Substitutions in a minibinder against FliT

The binder covered a long, helical surface of FliT from Scandinavium goeteborgense. At one end lay a hydrophobic patch of leucine, methionine, valine and phenylalanine, edged with acidic residues. The middle mixed nonpolar and charged side chains, and the far end was rich in arginine.

Target sequence: MDNAVVVQLEELLTRNHTLFELAEQEAWDVFADEVEAYSARLKTMVDVDFTHLESTEREMAAQLLETLLIQDARLRQCIQARLNTLSGEMSSLRKNRRSAHAYTAV

Starting binder: MEEEEEEEEEEALELVREAQRLADLADDMFEIRMGLLHNIPGRGGDRIEKRSEELESLSRETRRALREILEDADDDDDDD

The 80-residue binder laid two helices along this surface. Its Ile32, Leu36 and Leu37, late in the first helix, met the hydrophobic patch around target Leu42, Leu65 and Leu69. Its second helix passed target Arg76 and Gln80, and its acidic ends lay near target Arg94 and Arg97.

A script chose the substitutions, and each trial was compared with the parent, meaning the best design up to that point. All structures and binding effects were model predictions, and experiments might show something different.

In trial 1, L36I+E61Q left the modelled binder about as sticky toward the target as the parent, which was kept. Binder Ile36 still touched target Leu42 and Leu65 but exchanged Met45 and Val46 for Leu69. Binder position 61, on the second helix, only grazed target Gq80 as either residue. Trading one nonpolar contact for another apparently cost little.

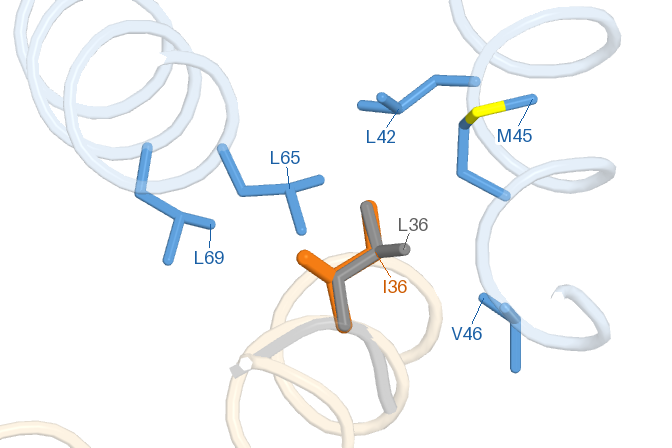
L36I near target Leu42, Met45, Val46, Leu65 and Leu69, with the old side chain gray, the new one orange and target residues blue. Each close-up shows one of several predicted models, with close polar atoms joined by dashes; the text counts only contacts that most of the models share.

Trial 2 evaluated E11R+R47E+A73R, and the result was a looser predicted binder than the parent. Binder Arg11 gained a salt bridge to target Glu89, but reversing the charge at binder position 47 turned a salt bridge with target Glu66 into a close pairing of like charges. Binder Arg73 also lacked the alanine's backbone hydrogen bond to target Arg94. The losses probably outweighed the gain, and the set was dropped.

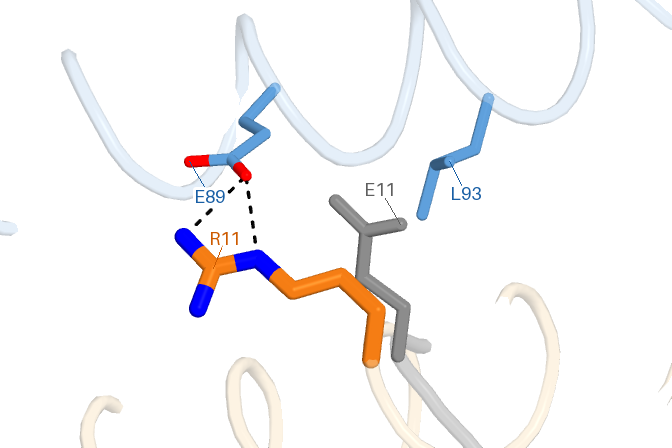
E11R beside target Glu89 and Leu93.

In trial 3, I32L+L36I was expected to lower affinity for the target and was not kept. Binder Leu32 retained the contacts with target Ser39, Leu42 and Lys43, while binder Ile36 lost target Leu42. Farther off, binder Thr62 lost its hydrogen bond to target Arg76. Leucine and isoleucine differ only in branching, so altered shapes on neighbouring turns may have changed how the helix sat.

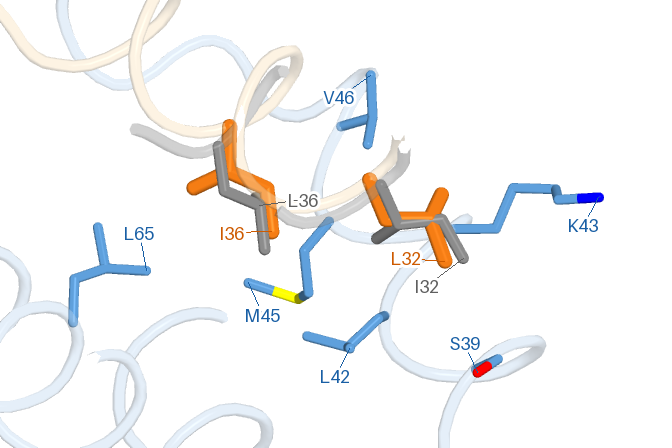
I32L+L36I with target Ser39, Leu42, Lys43, Met45, Val46 and Leu65.

Trial 4 assessed E8Q+L15A for its effect on binding, and the prediction was unfavorable. Neutral Gln8 in the binder gave up salt bridges to target Arg94 and Arg97. Binder Ala15 touched target Leu86 instead of Glu89 and Met90, and the binder shifted on the surface. Charge pairing and nonpolar bulk were removed together, so their shares of the loss could not be separated.

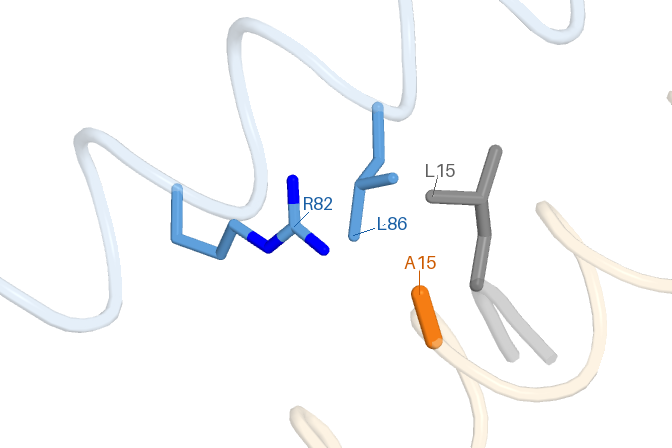
L15A near target Arg82 and Leu86, with the old binder laid onto the new pose.

Carrying E9K+T62H, the modelled complex of trial 5 appeared far less stable than the parent's. Binder Glu9 had paired with target Arg94 and Arg97, whereas Lys9 found no lasting contact, plausibly because the arginines repelled it. Binder His62 rested against target Gln80 but lacked the threonine's hydrogen bonds to Arg76 and Gln80 and its contact with Leu83. Either substitution could have contributed, and the parent stayed.

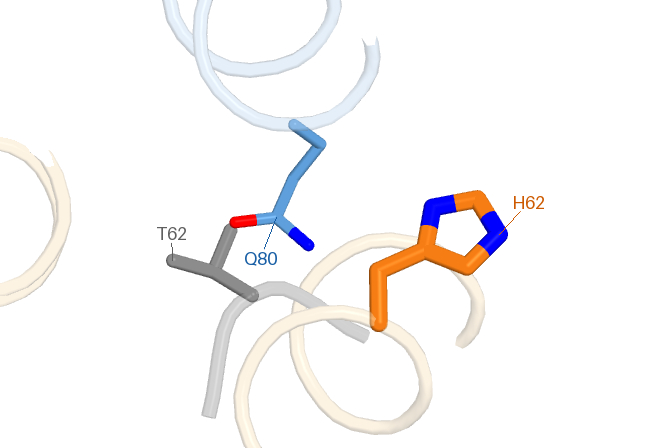
T62H beside target Gln80, with the old binder laid onto the new pose.

In trial 6, the sequence containing V16F+R43Q+L58E was predicted to bind about as tightly as the parent and was not adopted. Binder Phe16 leaned on target Met90, which the valine had only brushed. Binder position 58 left target Ala73 and Arg76 for Gln80, and loop position 43 had no consistent partner before or after. The binder shifted, with gains and losses that seemed to cancel.

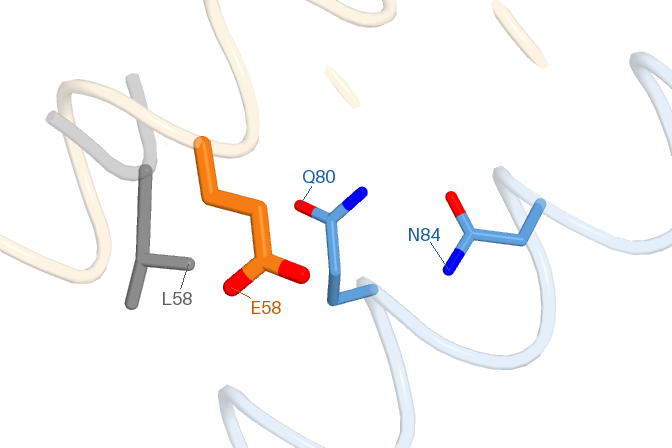
L58E near target Gln80 and Asn84, with the old binder laid onto the new pose.

In trial 7, E9D+E18K+L36Y rendered the binder far less sticky in the prediction. The model could not place it reliably, so its new contacts were unknown. In the parent, binder Glu9 and Glu18 had paired with target arginines, and Leu36 had sat in the hydrophobic patch. A shorter acid, a positive charge facing target Arg82 and a bulky ring in the patch were all possible causes.

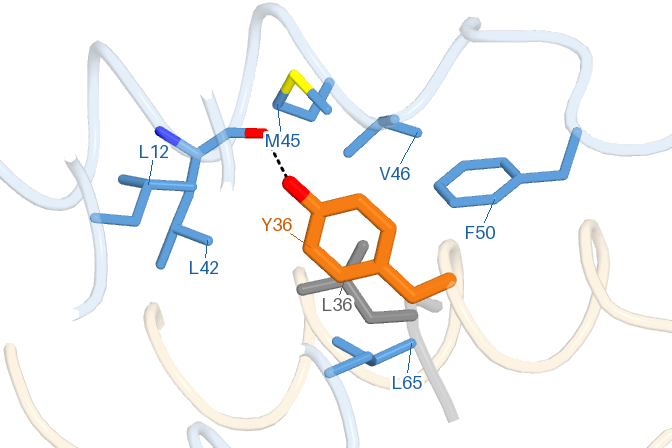
L36Y with target Leu12, Leu42, Met45, Val46, Phe50 and Leu65.

Trial 8 evaluated E9N+E61M+A65S, which gave about as tight a predicted binder as the parent and did not replace it. Binder Asn9 made a hydrogen bond to target Arg94 in place of the salt bridges. Binder Met61 lay against target Gln80, and Ser65 hydrogen-bonded to that glutamine, whereas the alanine had touched target Leu83. These contacts may have offset the lost charge.

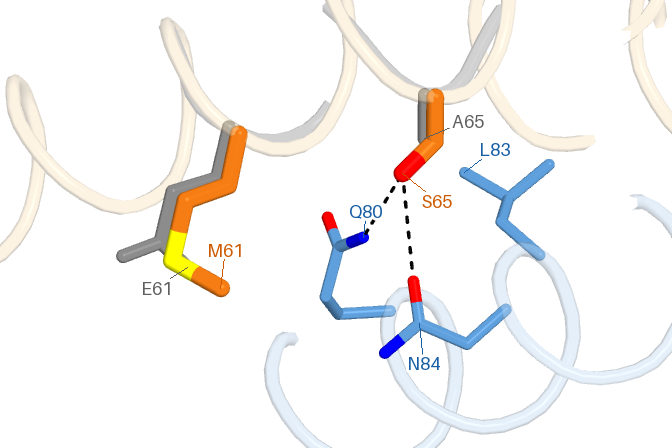
E61M+A65S near target Gln80, Leu83 and Asn84.

In trial 9, L15I+R33K+E61Q was expected to raise affinity, and this design became the parent. Binder Lys33 kept the arginine's salt bridge to target Asp72 and contact with Leu69, while adding a hydrogen bond to Tyr38 and packing against Tyr38 and Leu42. A slender nonpolar stem with a charged tip seemed to suit this mixed site. Binder Ile15 reached target Leu86 as well as Glu89 and Met90, and binder Gln61 remained peripheral. The contacts pointed to positions 15 and 33, although neither was tested alone.

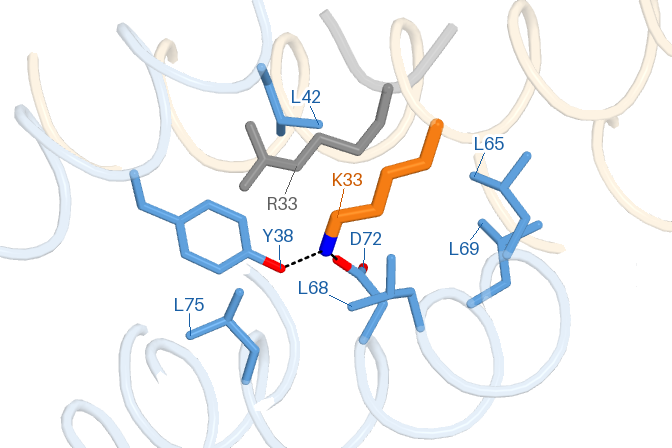
R33K among target Tyr38, Leu42, Leu68, Leu69 and Asp72.

Trial 10 assessed L36K+P41L, and the computed effect on binding was unfavorable. Binder Lys36 hydrogen-bonded to the backbone of target Met45, Val46 and Val48 but lost the leucine's packing against Met45 and Leu65. In the binder's loop, Pro41 had touched target Thr51 and Arg58, and Leu41 held neither. The cost of putting a charge in a nonpolar patch, or of loosening the loop, may have exceeded the value of the new bonds.

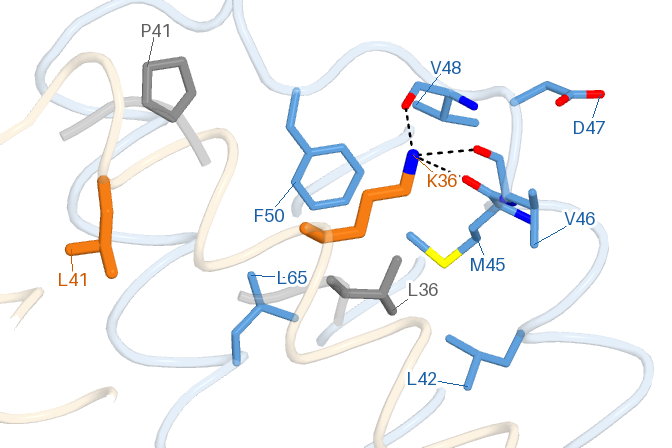
L36K+P41L with target Met45, Val46, Val48, Phe50 and Leu65.

With D28E+N39G, the modelled complex of trial 11 appeared about as stable as the parent's, so the parent remained. The longer binder Glu28 formed a salt bridge with target Lys43, where the aspartate had had no regular partner. Binder position 39 only skimmed target Phe50 either way. The added bridge brought no evident benefit, perhaps because water competes well for exposed charges.

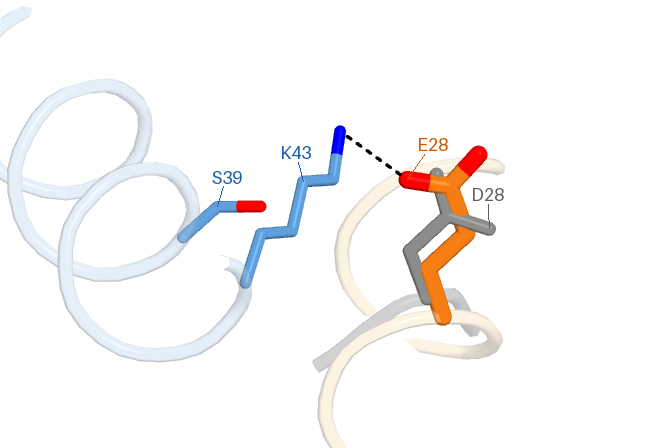
D28E near target Ser39 and Lys43.

In trial 12, the sequence containing I15Y+D72S+D78N was predicted to bind more loosely. Binder Tyr15 touched target Leu86, Glu89 and Met90, just as the isoleucine had. Binder Ser72 rested on target Met90 without the aspartate's hydrogen bonds to Ser91 and Arg94, and binder Asn78 lost a faint contact with target His101. Salt bridges to target Arg97 and Arg98 disappeared elsewhere, suggesting that a less acidic tail suited this basic end poorly.

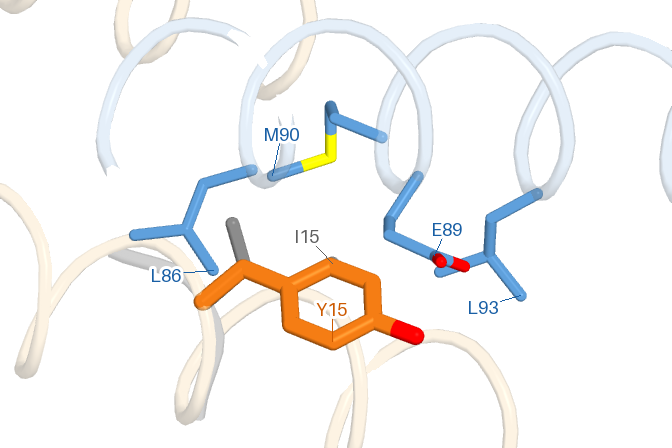
I15Y among target Leu86, Glu89, Met90 and Leu93.

In trial 13, I15E+R21K+D77K made the modelled binder far less sticky toward the target. Binder Glu15 paired with target Arg82 but left Met90 and sat close to the like-charged Glu89. Binder Lys21 lost the arginine's salt bridge to target Glu36, while binder position 77 had no settled contact in either form. A charge at a packing position and a broken ion pair were both plausible costs.

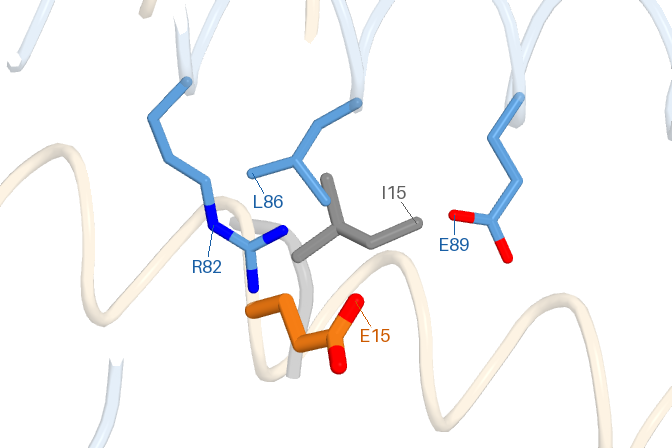
I15E near target Arg82, Leu86 and Glu89, with the old binder laid onto the new pose.

Trial 14 evaluated L55I+T62H, and the result was a tighter predicted binder, which became the parent. Binder Leu55 had hardly reached target Arg76, but Ile55 packed against Asp72, Ala73 and Arg76. Binder His62 traded the threonine's hydrogen bond to target Arg76 for packing against Arg76, Ile79, Gln80 and Leu83, plus a backbone hydrogen bond to Gln80. Fuller packing along the second helix probably explained the gain. T62H had also been part of the large loss in trial 5, so either E9K drove that result or the histidine depended on its surroundings.

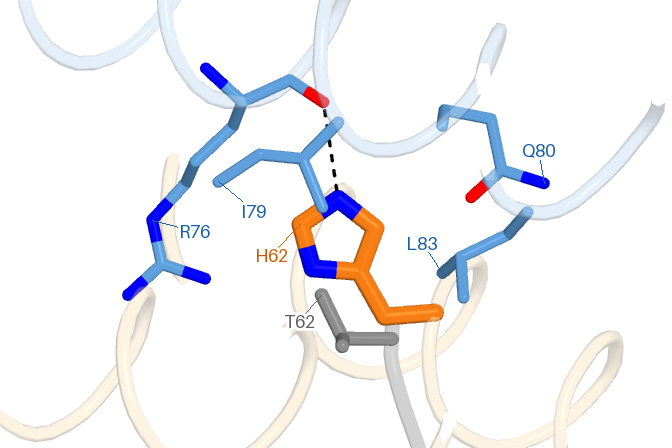
T62H among target Arg76, Ile79, Gln80 and Leu83.

In trial 15, I32L+L36I+N39G was expected to leave affinity roughly intact and was not carried forward. Binder Leu32 exchanged target Val46 for Ser39, binder Ile36 added target Leu42 and Val46, and binder Gly39 nearly lost target Phe50. The first two substitutions had been unfavorable together in trial 3, so their effect seemed to depend on the parent or on the accompanying glycine.

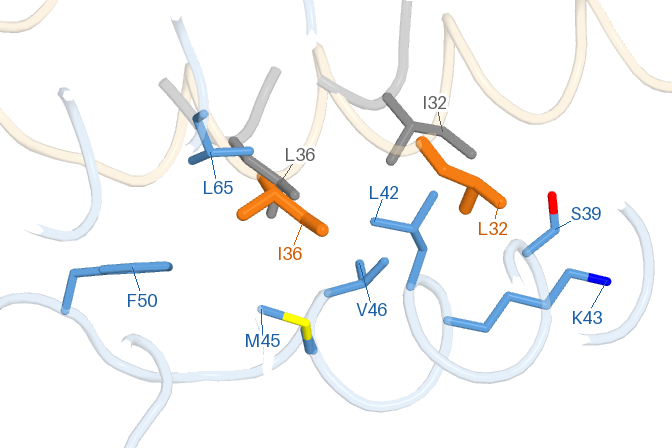
I32L+L36I with target Ser39, Leu42, Lys43, Met45, Val46, Phe50 and Leu65.

Trial 16 assessed A19T+L37G+D72E, and the prediction for binding was strongly unfavorable. Binder Thr19 gained packing against target Arg82, Leu83 and Leu86, while binder Glu72 lost only marginal contacts. Binder Gly37 gave up nearly all of the leucine's contact with target Leu65, Glu66 and Leu69. Glycine also tends to destabilize helices, making it a likely cause, though binder Ile15 had meanwhile come away from target Glu89 and Met90.

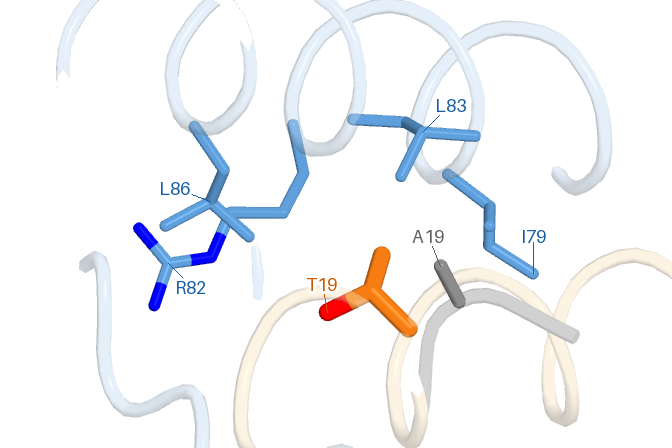
A19T near target Ile79, Arg82, Leu83 and Leu86.

Carrying E8A+L36I+L37W, the modelled complex of trial 17 appeared about as stable as the parent's, and the parent was retained. Binder Ala8 kept target Leu93 but lost Arg94 and Arg97, and binder Ile36 had the same partners as the leucine. Binder Trp37 preserved the contacts with target Leu65, Glu66 and Leu69 and added Ala62. The patch apparently had room for a large ring there, which may have offset the lost salt bridge.

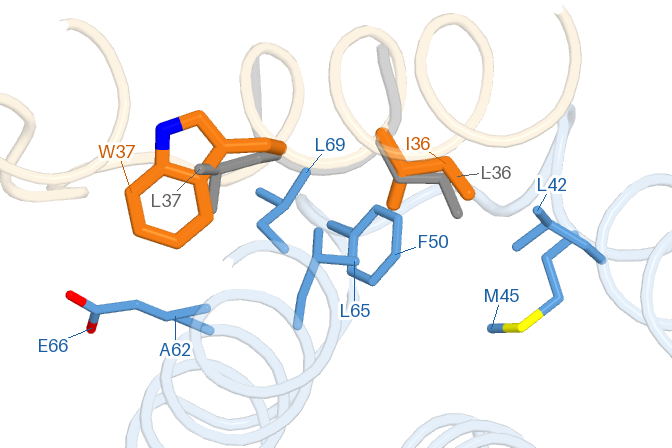
L36I+L37W with target Met45, Phe50, Ala62, Leu65, Glu66 and Leu69.

In trial 18, the sequence containing A26Y+D75K was predicted to bind far more loosely. Binder Tyr26 reached target Leu75, Ile79 and the backbone of Asp72, but the alanine's backbone hydrogen bond to target Arg76 vanished, as did binder Asp27's salt bridge to that arginine. Binder Lys75 lost the aspartate's pairing with target Arg98. Crowding in the middle and charge reversal in the tail could each have contributed.

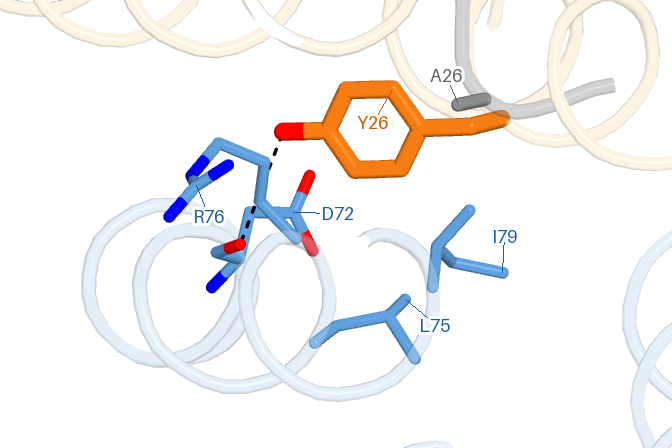
A26Y among target Asp72, Leu75, Arg76 and Ile79.

The best design overall came from trial 14 and carried L15I+R33K+L55I+E61Q+T62H. It was predicted to bind better than the starting design, and its interface was modelled with confidence.

Final binder: MEEEEEEEEEEALEIVREAQRLADLADDMFEIKMGLLHNIPGRGGDRIEKRSEEIESLSRQHRRALREILEDADDDDDDD

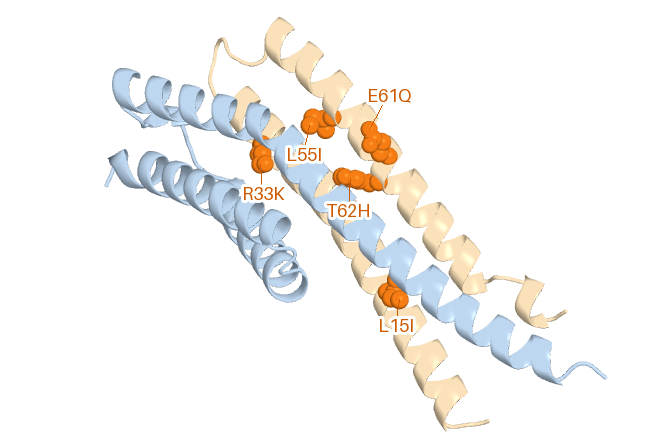
The whole final complex, with the target pale blue, the binder pale orange and side chains that differ from the start as orange spheres.

Because substitutions always came in groups, the preferences at single positions remained inferences. At the target's hydrophobic patch, the predictions favored nonpolar side chains at binder positions 32, 36 and 37, where the best design had isoleucine, leucine and leucine. Isoleucine at 36 was usually tolerated, and tryptophan at 37 was tolerated in its one trial. Beside them, the predictions favored binder Lys33, which joined target Tyr38 and Asp72. In the middle they favored a small residue at binder position 26, with Ile55 and His62 packed around target Arg76. Toward the basic end they favored binder Ile15 against target Leu86 and Met90, and acids at binder positions 8, 9, 18 and 75 facing the target's arginines, although a neutral residue at 8 or 9 was tolerated in some combinations.

The predictions argued against sets that reversed a paired charge at binder position 9, 18, 47 or 75. They also disfavored sets with alanine, glutamate or tyrosine at 15, tyrosine at 26, lysine or tyrosine at 36, or glycine at 37. New salt bridges did not by themselves signal an improvement, and both predicted gains came with broader packing that left the main charge pairings in place.